Researcher: The target is a DUF4286 domain-containing protein from Bacteroidales.

Target sequence: MLIHNATFMVDSQRGAEFLEWFAPLARKAGPEGKSRLSVMRQAGGETAGEPQALCVAFQGEFESMEDVAAWTSKRLRPLVAAFERRFAPDAMVFTSVFETIF

Starting minibinder: MRERYRRVLEDFLRRLRRFLEEALASGGVAEAALDADVGDAGGRVPRVDVYVVFNDADAAERYFELTDEFLRRVQRA

Co-folded model of the target and the binder:
Amino acid sequence: MLIHNATFMVDSQRGAEFLEWFAPLARKAGPEGKSRLSVMRQAGGETAGEPQALCVAFQGEFESMEDVAAWTSKRLRPLVAAFERRFAPDAMVFTSVFETIF
Amino acid sequence: MRERYRRVLEDFLRRLRRFLEEALASGGVAEAALDADVGDAGGRVPRVDVYVVFNDADAAERYFELTDEFLRRVQRA
């Protein structure tokens, strides 16, 4: 089993705008029944000062790299492009693919 | 904006490449690919795409420590 993680990072001041816009799009784009959307929390929380960026993890489960590549091309890349148009330059995307060992 | 993240991103990419090279050589990582677009010009977002297959939990832990530190630094930038 493979996990594709995409972390979206936006300026904190636009965090609520981002989530309101992104959540329904992510729900539609993610593999049905095999995806989740989460807000990433810092160790120590809000007490070390207000975070300057909101980080949101969009994760999906896949059976093969072929499935990841197909989904990335068909669903994720258009979503990232839309994100870029709306939130650049105050934003970033980091993606990773993991293979489950256990 | 772009300069706000640039130094953090460049440092992360340097550390990530070094980690992957070392872990591939030692066998802690079985396969890896890294594709990065730092978006030097305004108007684009930086993107980092990583594919990694771990052979052991120690390598995975080191990778996630690297990425967690990167994310913390981005959030403070």

Modeller: All structures and binding outcomes here are computed predictions, not measurements.

Researcher: What is the impact on binding of giving the binder serine in place of Ala33, arginine in place of Val45 and proline in place of Leu71?

Modeller: Predicted binding strength decreases, so the starting design remains the parent. In it, loop residue Val45 rests against target Glu84, Ala88, Ala91 and Met92, Leu71 in helix 2 meets target Met9 and Met40, and Ala33 makes no lasting contact. The variant cannot be placed reliably. Arginine may suit Val45's largely nonpolar site poorly, but this design isolates no single change.

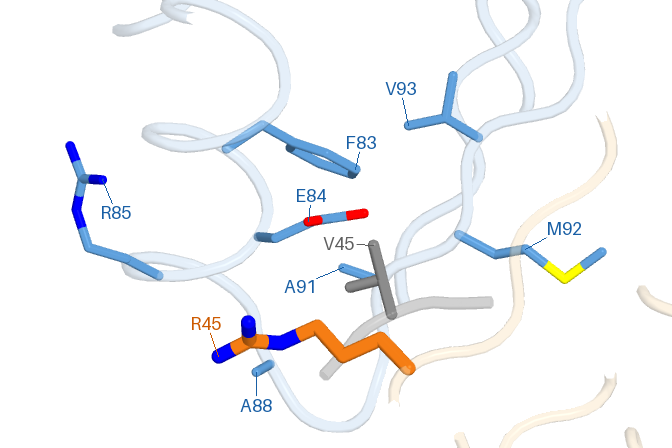
Arginine in place of Val45 near target Glu84, Ala88 and Met92, with the old side chain gray, the new one orange and target residues blue. Here and below, any dashes link polar atoms that lie close in one sampled model; the description keeps to bonds found in a majority of the models.

Researcher: If the parent acquires glutamine in place of Arg4, tyrosine in place of Pro46 and asparagine in place of Val48, which way does binding move?

Modeller: Downward, the prediction says, with no dependable bound structure. The parent's Arg4 forms a salt bridge with target Asp11. In binder strand 2, Pro46 and Val48 pair with the target's backbone and cover its Met92 and Phe94. Polar asparagine may be a poor neighbour for that ring, though any of the changes could be responsible.

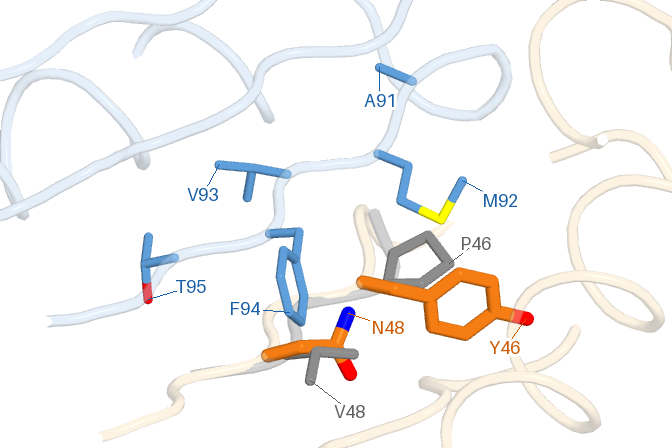
Asparagine in place of Val48 and tyrosine in place of Pro46, beside target Met92, Val93 and Phe94.

Researcher: Can proline in place of Leu71, alone, be regarded as beneficial?

Modeller: Yes, it is predicted to help, and this becomes the parent. Proline keeps leucine's contacts with target Met9 and Met40 and adds Thr7 and Cys55, although two hydrogen bonds disappear elsewhere. Proline often disrupts helices, but its compact ring may fit closely here. The first design's loss therefore probably involves its other changes.

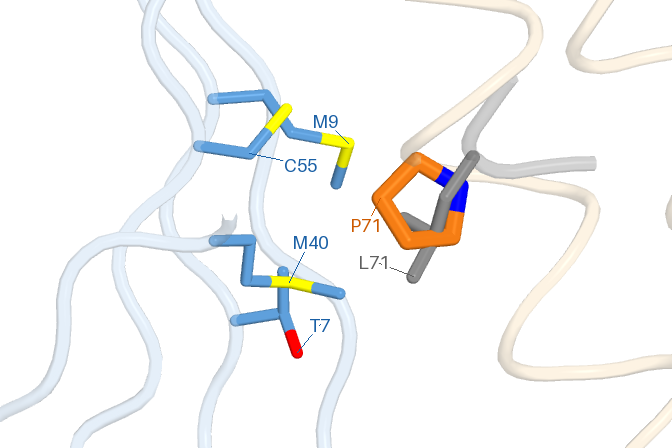
Proline in place of Leu71, with target Thr7, Met9, Met40 and Cys55.

Researcher: What happens with tryptophan in place of Ala57?

Modeller: Modelled binding goes down. This helix 2 alanine has no persistent contact, whereas tryptophan reaches target Phe102. The added contact does not explain the decline.

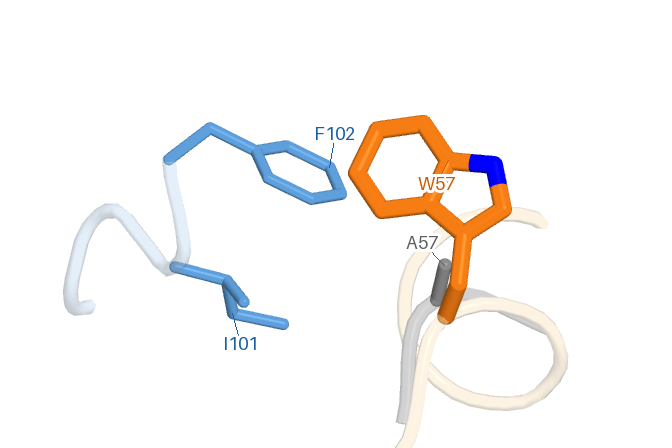
Tryptophan in place of Ala57, near target Ile101 and Phe102.

Researcher: How does leucine in place of Val74 affect binding strength?

Modeller: Predicted strength falls sharply. Val74, late in helix 2, sits against target Met9 and Met92, while the leucine design finds no convincing placement. Both side chains are hydrophobic, so size or shape is the likely problem.

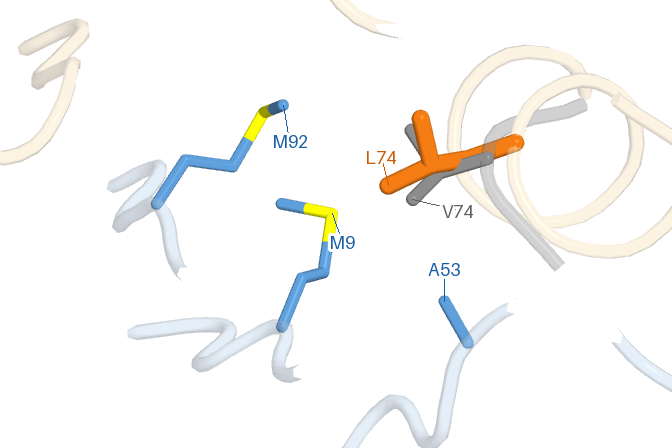
Leucine in place of Val74, with target Met9, Ala53 and Met92.

Researcher: Suppose the parent takes arginine in place of Gln75. Where does binding go?

Modeller: Downward in the prediction, leaving the bound arrangement uncertain. Gln75 hydrogen-bonds to the backbone of target Met40 and Gln52 and touches Cys55. Longer, charged arginine may not reproduce that fit.

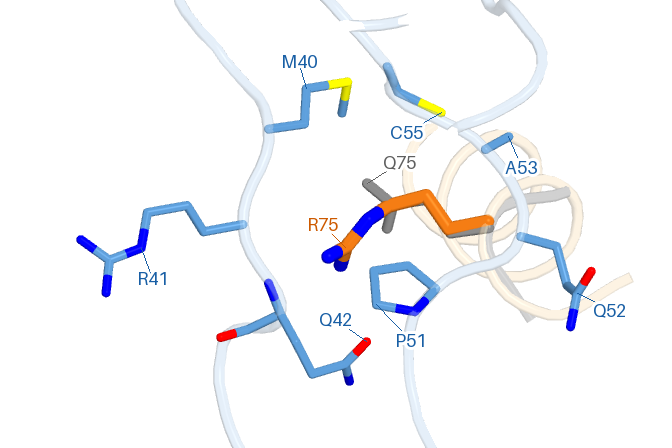
Arginine in place of Gln75, among target Met40, Gln52 and Cys55.

Researcher: Is lysine in place of Val45 beneficial for engaging the target?

Modeller: No, it is predicted to be very detrimental, and no clear complex emerges. Valine nestles among target Glu84, Ala88, Ala91 and Met92. Despite the glutamate, this site seems to prefer a compact nonpolar group to a long positive one, consistent with the earlier design carrying arginine here.

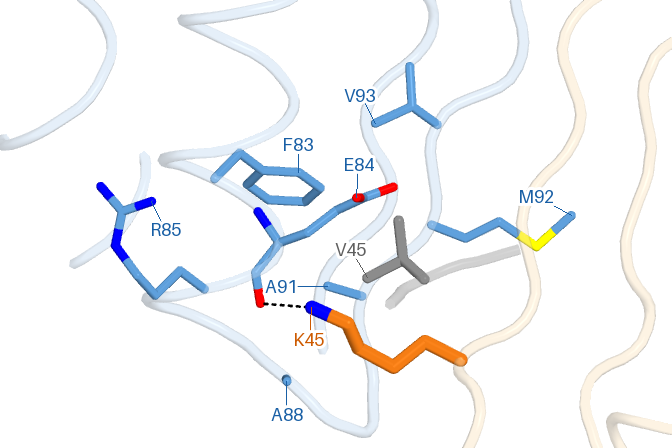
Lysine in place of Val45, near target Glu84, Ala88, Ala91 and Met92.

Researcher: What becomes of binding with arginine in place of Leu9?

Modeller: It is expected to drop steeply. In the parent, this helix 1 leucine lies against target Met92; the variant has no trustworthy placement. Putting a charge into that hydrophobic contact is probably costly.

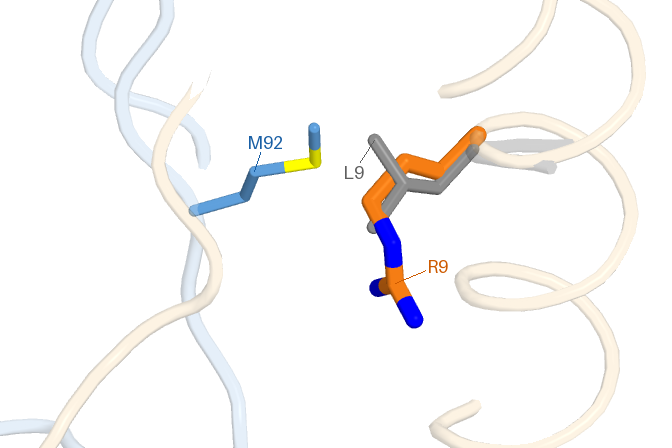
Arginine in place of Leu9, beside target Met92.

Researcher: What is the impact of tyrosine in place of Val48, leucine in place of Val50 and phenylalanine in place of Val52?

Modeller: Computed binding strength decreases greatly. These valines pair backbone to backbone along target Val93, Thr95 and Val97, and the first two contact its Phe94. The variant's contacts cannot be assigned. Valine favors strands, and bulkier replacements may crowd the pairing, though their separate effects are unknown.

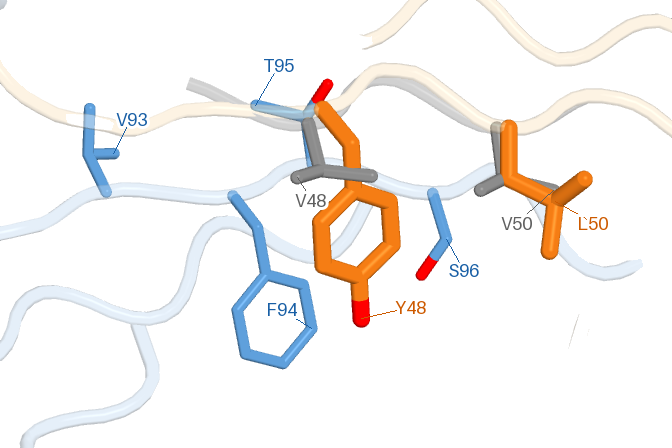
Leucine in place of Val50 and tyrosine in place of Val48, along target Val93 to Ser96.

Researcher: With isoleucine in place of Tyr5 and alanine in place of Arg76, which way would binding move?

Modeller: Downward, as modelled, without a well-defined complex. The parent's Tyr5 leans on target Met92, while Arg76 only grazes target Gln42 and Gln52. Losing the aromatic ring is a plausible cause, but the two changes are not separated.

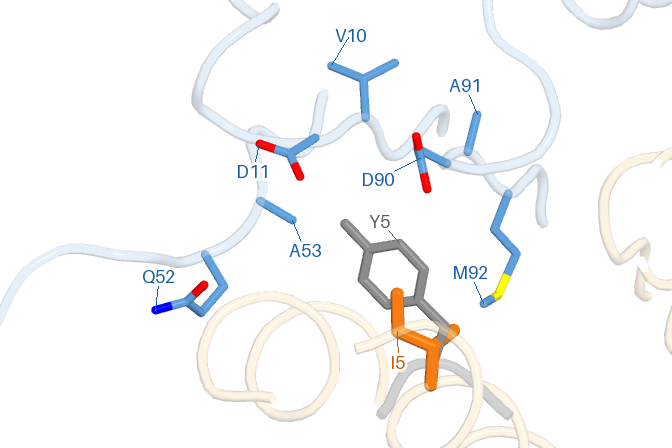
Isoleucine in place of Tyr5, near target Asp11, Gln52 and Met92.

Researcher: Can alanine in place of Pro46, with glutamate in place of Asp56, be considered beneficial?

Modeller: Yes, the predicted gain is large, and both carry forward. Ala46 retains the contacts with target Met92 and Val93 and adds a backbone hydrogen bond to Ala91. Binder Arg2 and Val45 gain hydrogen bonds to target Asp90 and Glu84, respectively, while position 56 loses a faint contact with target Ile101. Alanine has the backbone NH that proline lacks, which may extend the strand pairing, although neither change appears alone.

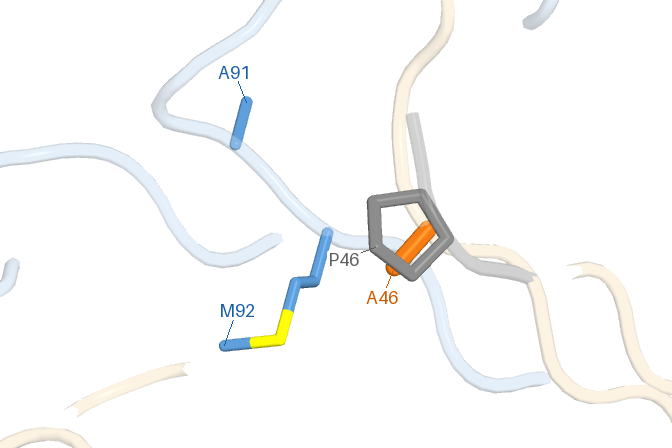
Alanine in place of Pro46, with target Ala91 and Met92.

Researcher: What happens with proline in place of Gly42?

Modeller: Predicted binding goes up, making this the parent. Neither residue holds a target contact, so proline may act by stiffening the loop. Elsewhere, binder Arg2 and Arg4 gain salt bridges to target Asp90 and Asp11, respectively, though these need not be the cause.

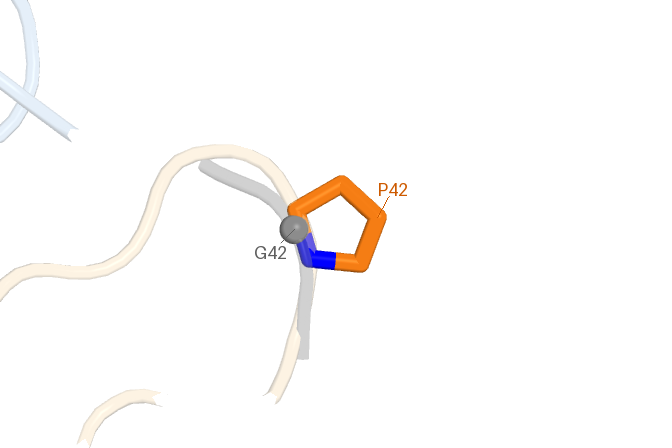
Proline in place of Gly42, with no target residue near enough to draw.

Researcher: What effect does aspartate in place of Glu69 have?

Modeller: Computed binding strength is essentially unaffected, and the parent stays. Neither acid engages the target from this helix 2 position. The two salt bridges just gained disappear, suggesting they contribute little.

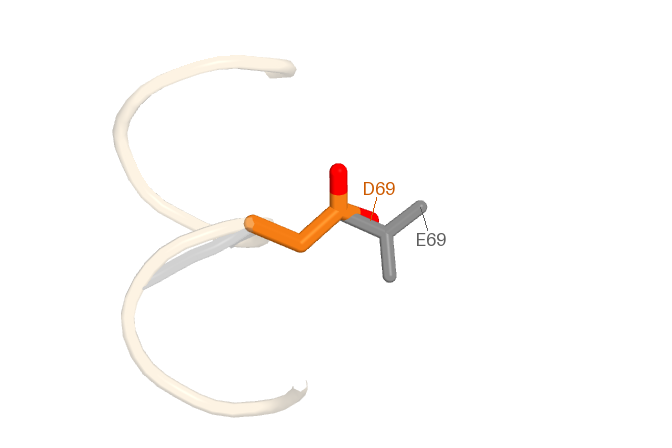
Aspartate in place of Glu69, with no target residue within drawing range.

Researcher: If the parent acquires leucine in place of Arg2 and methionine in place of Ala77, where does binding head?

Modeller: Downward, by prediction. Leucine still touches target Asp90 but gives up arginine's hydrogen bond there and its salt bridges to Asp11 and Asp90. Methionine meets target Gln52 more fully than alanine does, yet binder Tyr5 loses hydrogen bonds to target Asp11 and Gln52. The combined polar losses may outweigh the added packing.

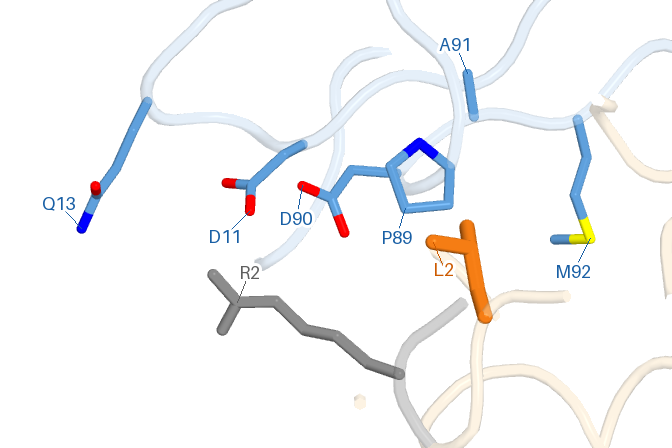
Leucine in place of Arg2, near target Asp11 and Asp90.

Researcher: Is it beneficial to combine tryptophan in place of Arg44, proline in place of Val74 and serine in place of Gln75?

Modeller: No, it is predicted to be strongly detrimental, with the binder's position unresolved. The parent's Arg44 forms a salt bridge with target Glu84, its Val74 contacts target Met9 and Met92, and its Gln75 bonds to the target's backbone. All three interactions could suffer, so the cause remains open.

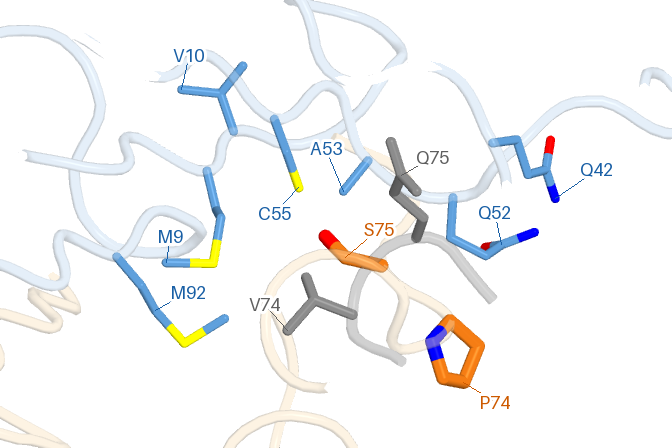
Serine in place of Gln75 and proline in place of Val74, overlaid on the parent's pose near target Met9, Gln52, Cys55 and Met92.

Researcher: What happens with glutamate in place of Arg4, asparagine in place of Gly43 and leucine in place of Phe64?

Modeller: Modelled binding goes up, and all three are kept. Position 4 loses its links to target Asp11 and Gln52, position 43 still only brushes target Glu84 and Ala88, and leucine preserves the contact with target Phe98. Binder Arg2 and Tyr5 gain packing against target Asp11 and Gln52, respectively, while Arg2 loses its salt bridge to target Asp90. These contacts do not clearly explain the gain.

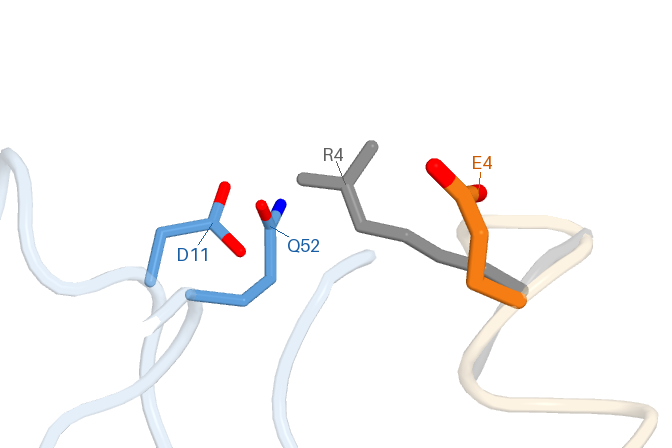
Glutamate in place of Arg4, with target Asp11 and Gln52.

Researcher: Which design is best overall?

Modeller: That last one, predicted to bind far better than the start. It carries Glu4, Pro42, Asn43, Ala46, Glu56, Leu64 and Pro71.

Final sequence: MREEYRRVLEDFLRRLRRFLEEALASGGVAEAALDADVGDAPNRVARVDVYVVFNEADAAERYLELTDEFPRRVQRA

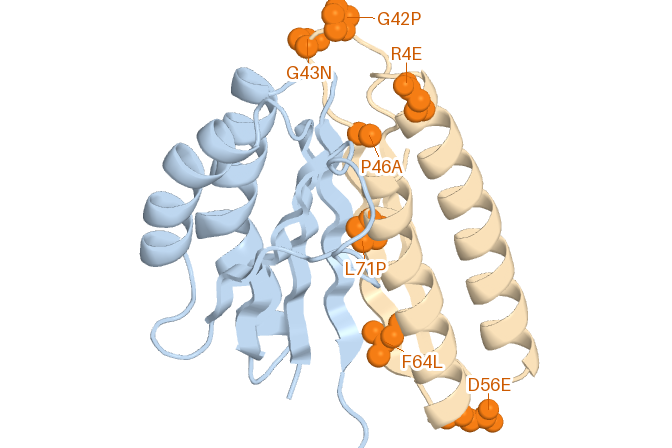
The whole final complex, with the target pale blue, the binder pale orange and side chains that differ from the start as orange spheres.

Researcher: What does this target want from a binder?

Modeller: The predictions favor a binder strand paired along target Ala91 to Val97, apparently best with an available backbone NH at position 46 and valines at 48, 50 and 52. Around it, they favor closely fitting nonpolar side chains: binder Val45 beside target Ala88 and Ala91, binder Leu9 and Val74 against target Met92, and binder Pro71 against target Met9 and Met40. At the edges, they favor keeping binder Arg2 and Tyr5 near target Asp11, and binder Gln75 bonded to the target's backbone. Proline at loop position 42 seems to help indirectly.

They argue against long positive side chains at binder positions 9, 45 and 75, and against extra bulk at 57, at 74 or across the strand valines together. An added contact alone does not guarantee better predicted binding.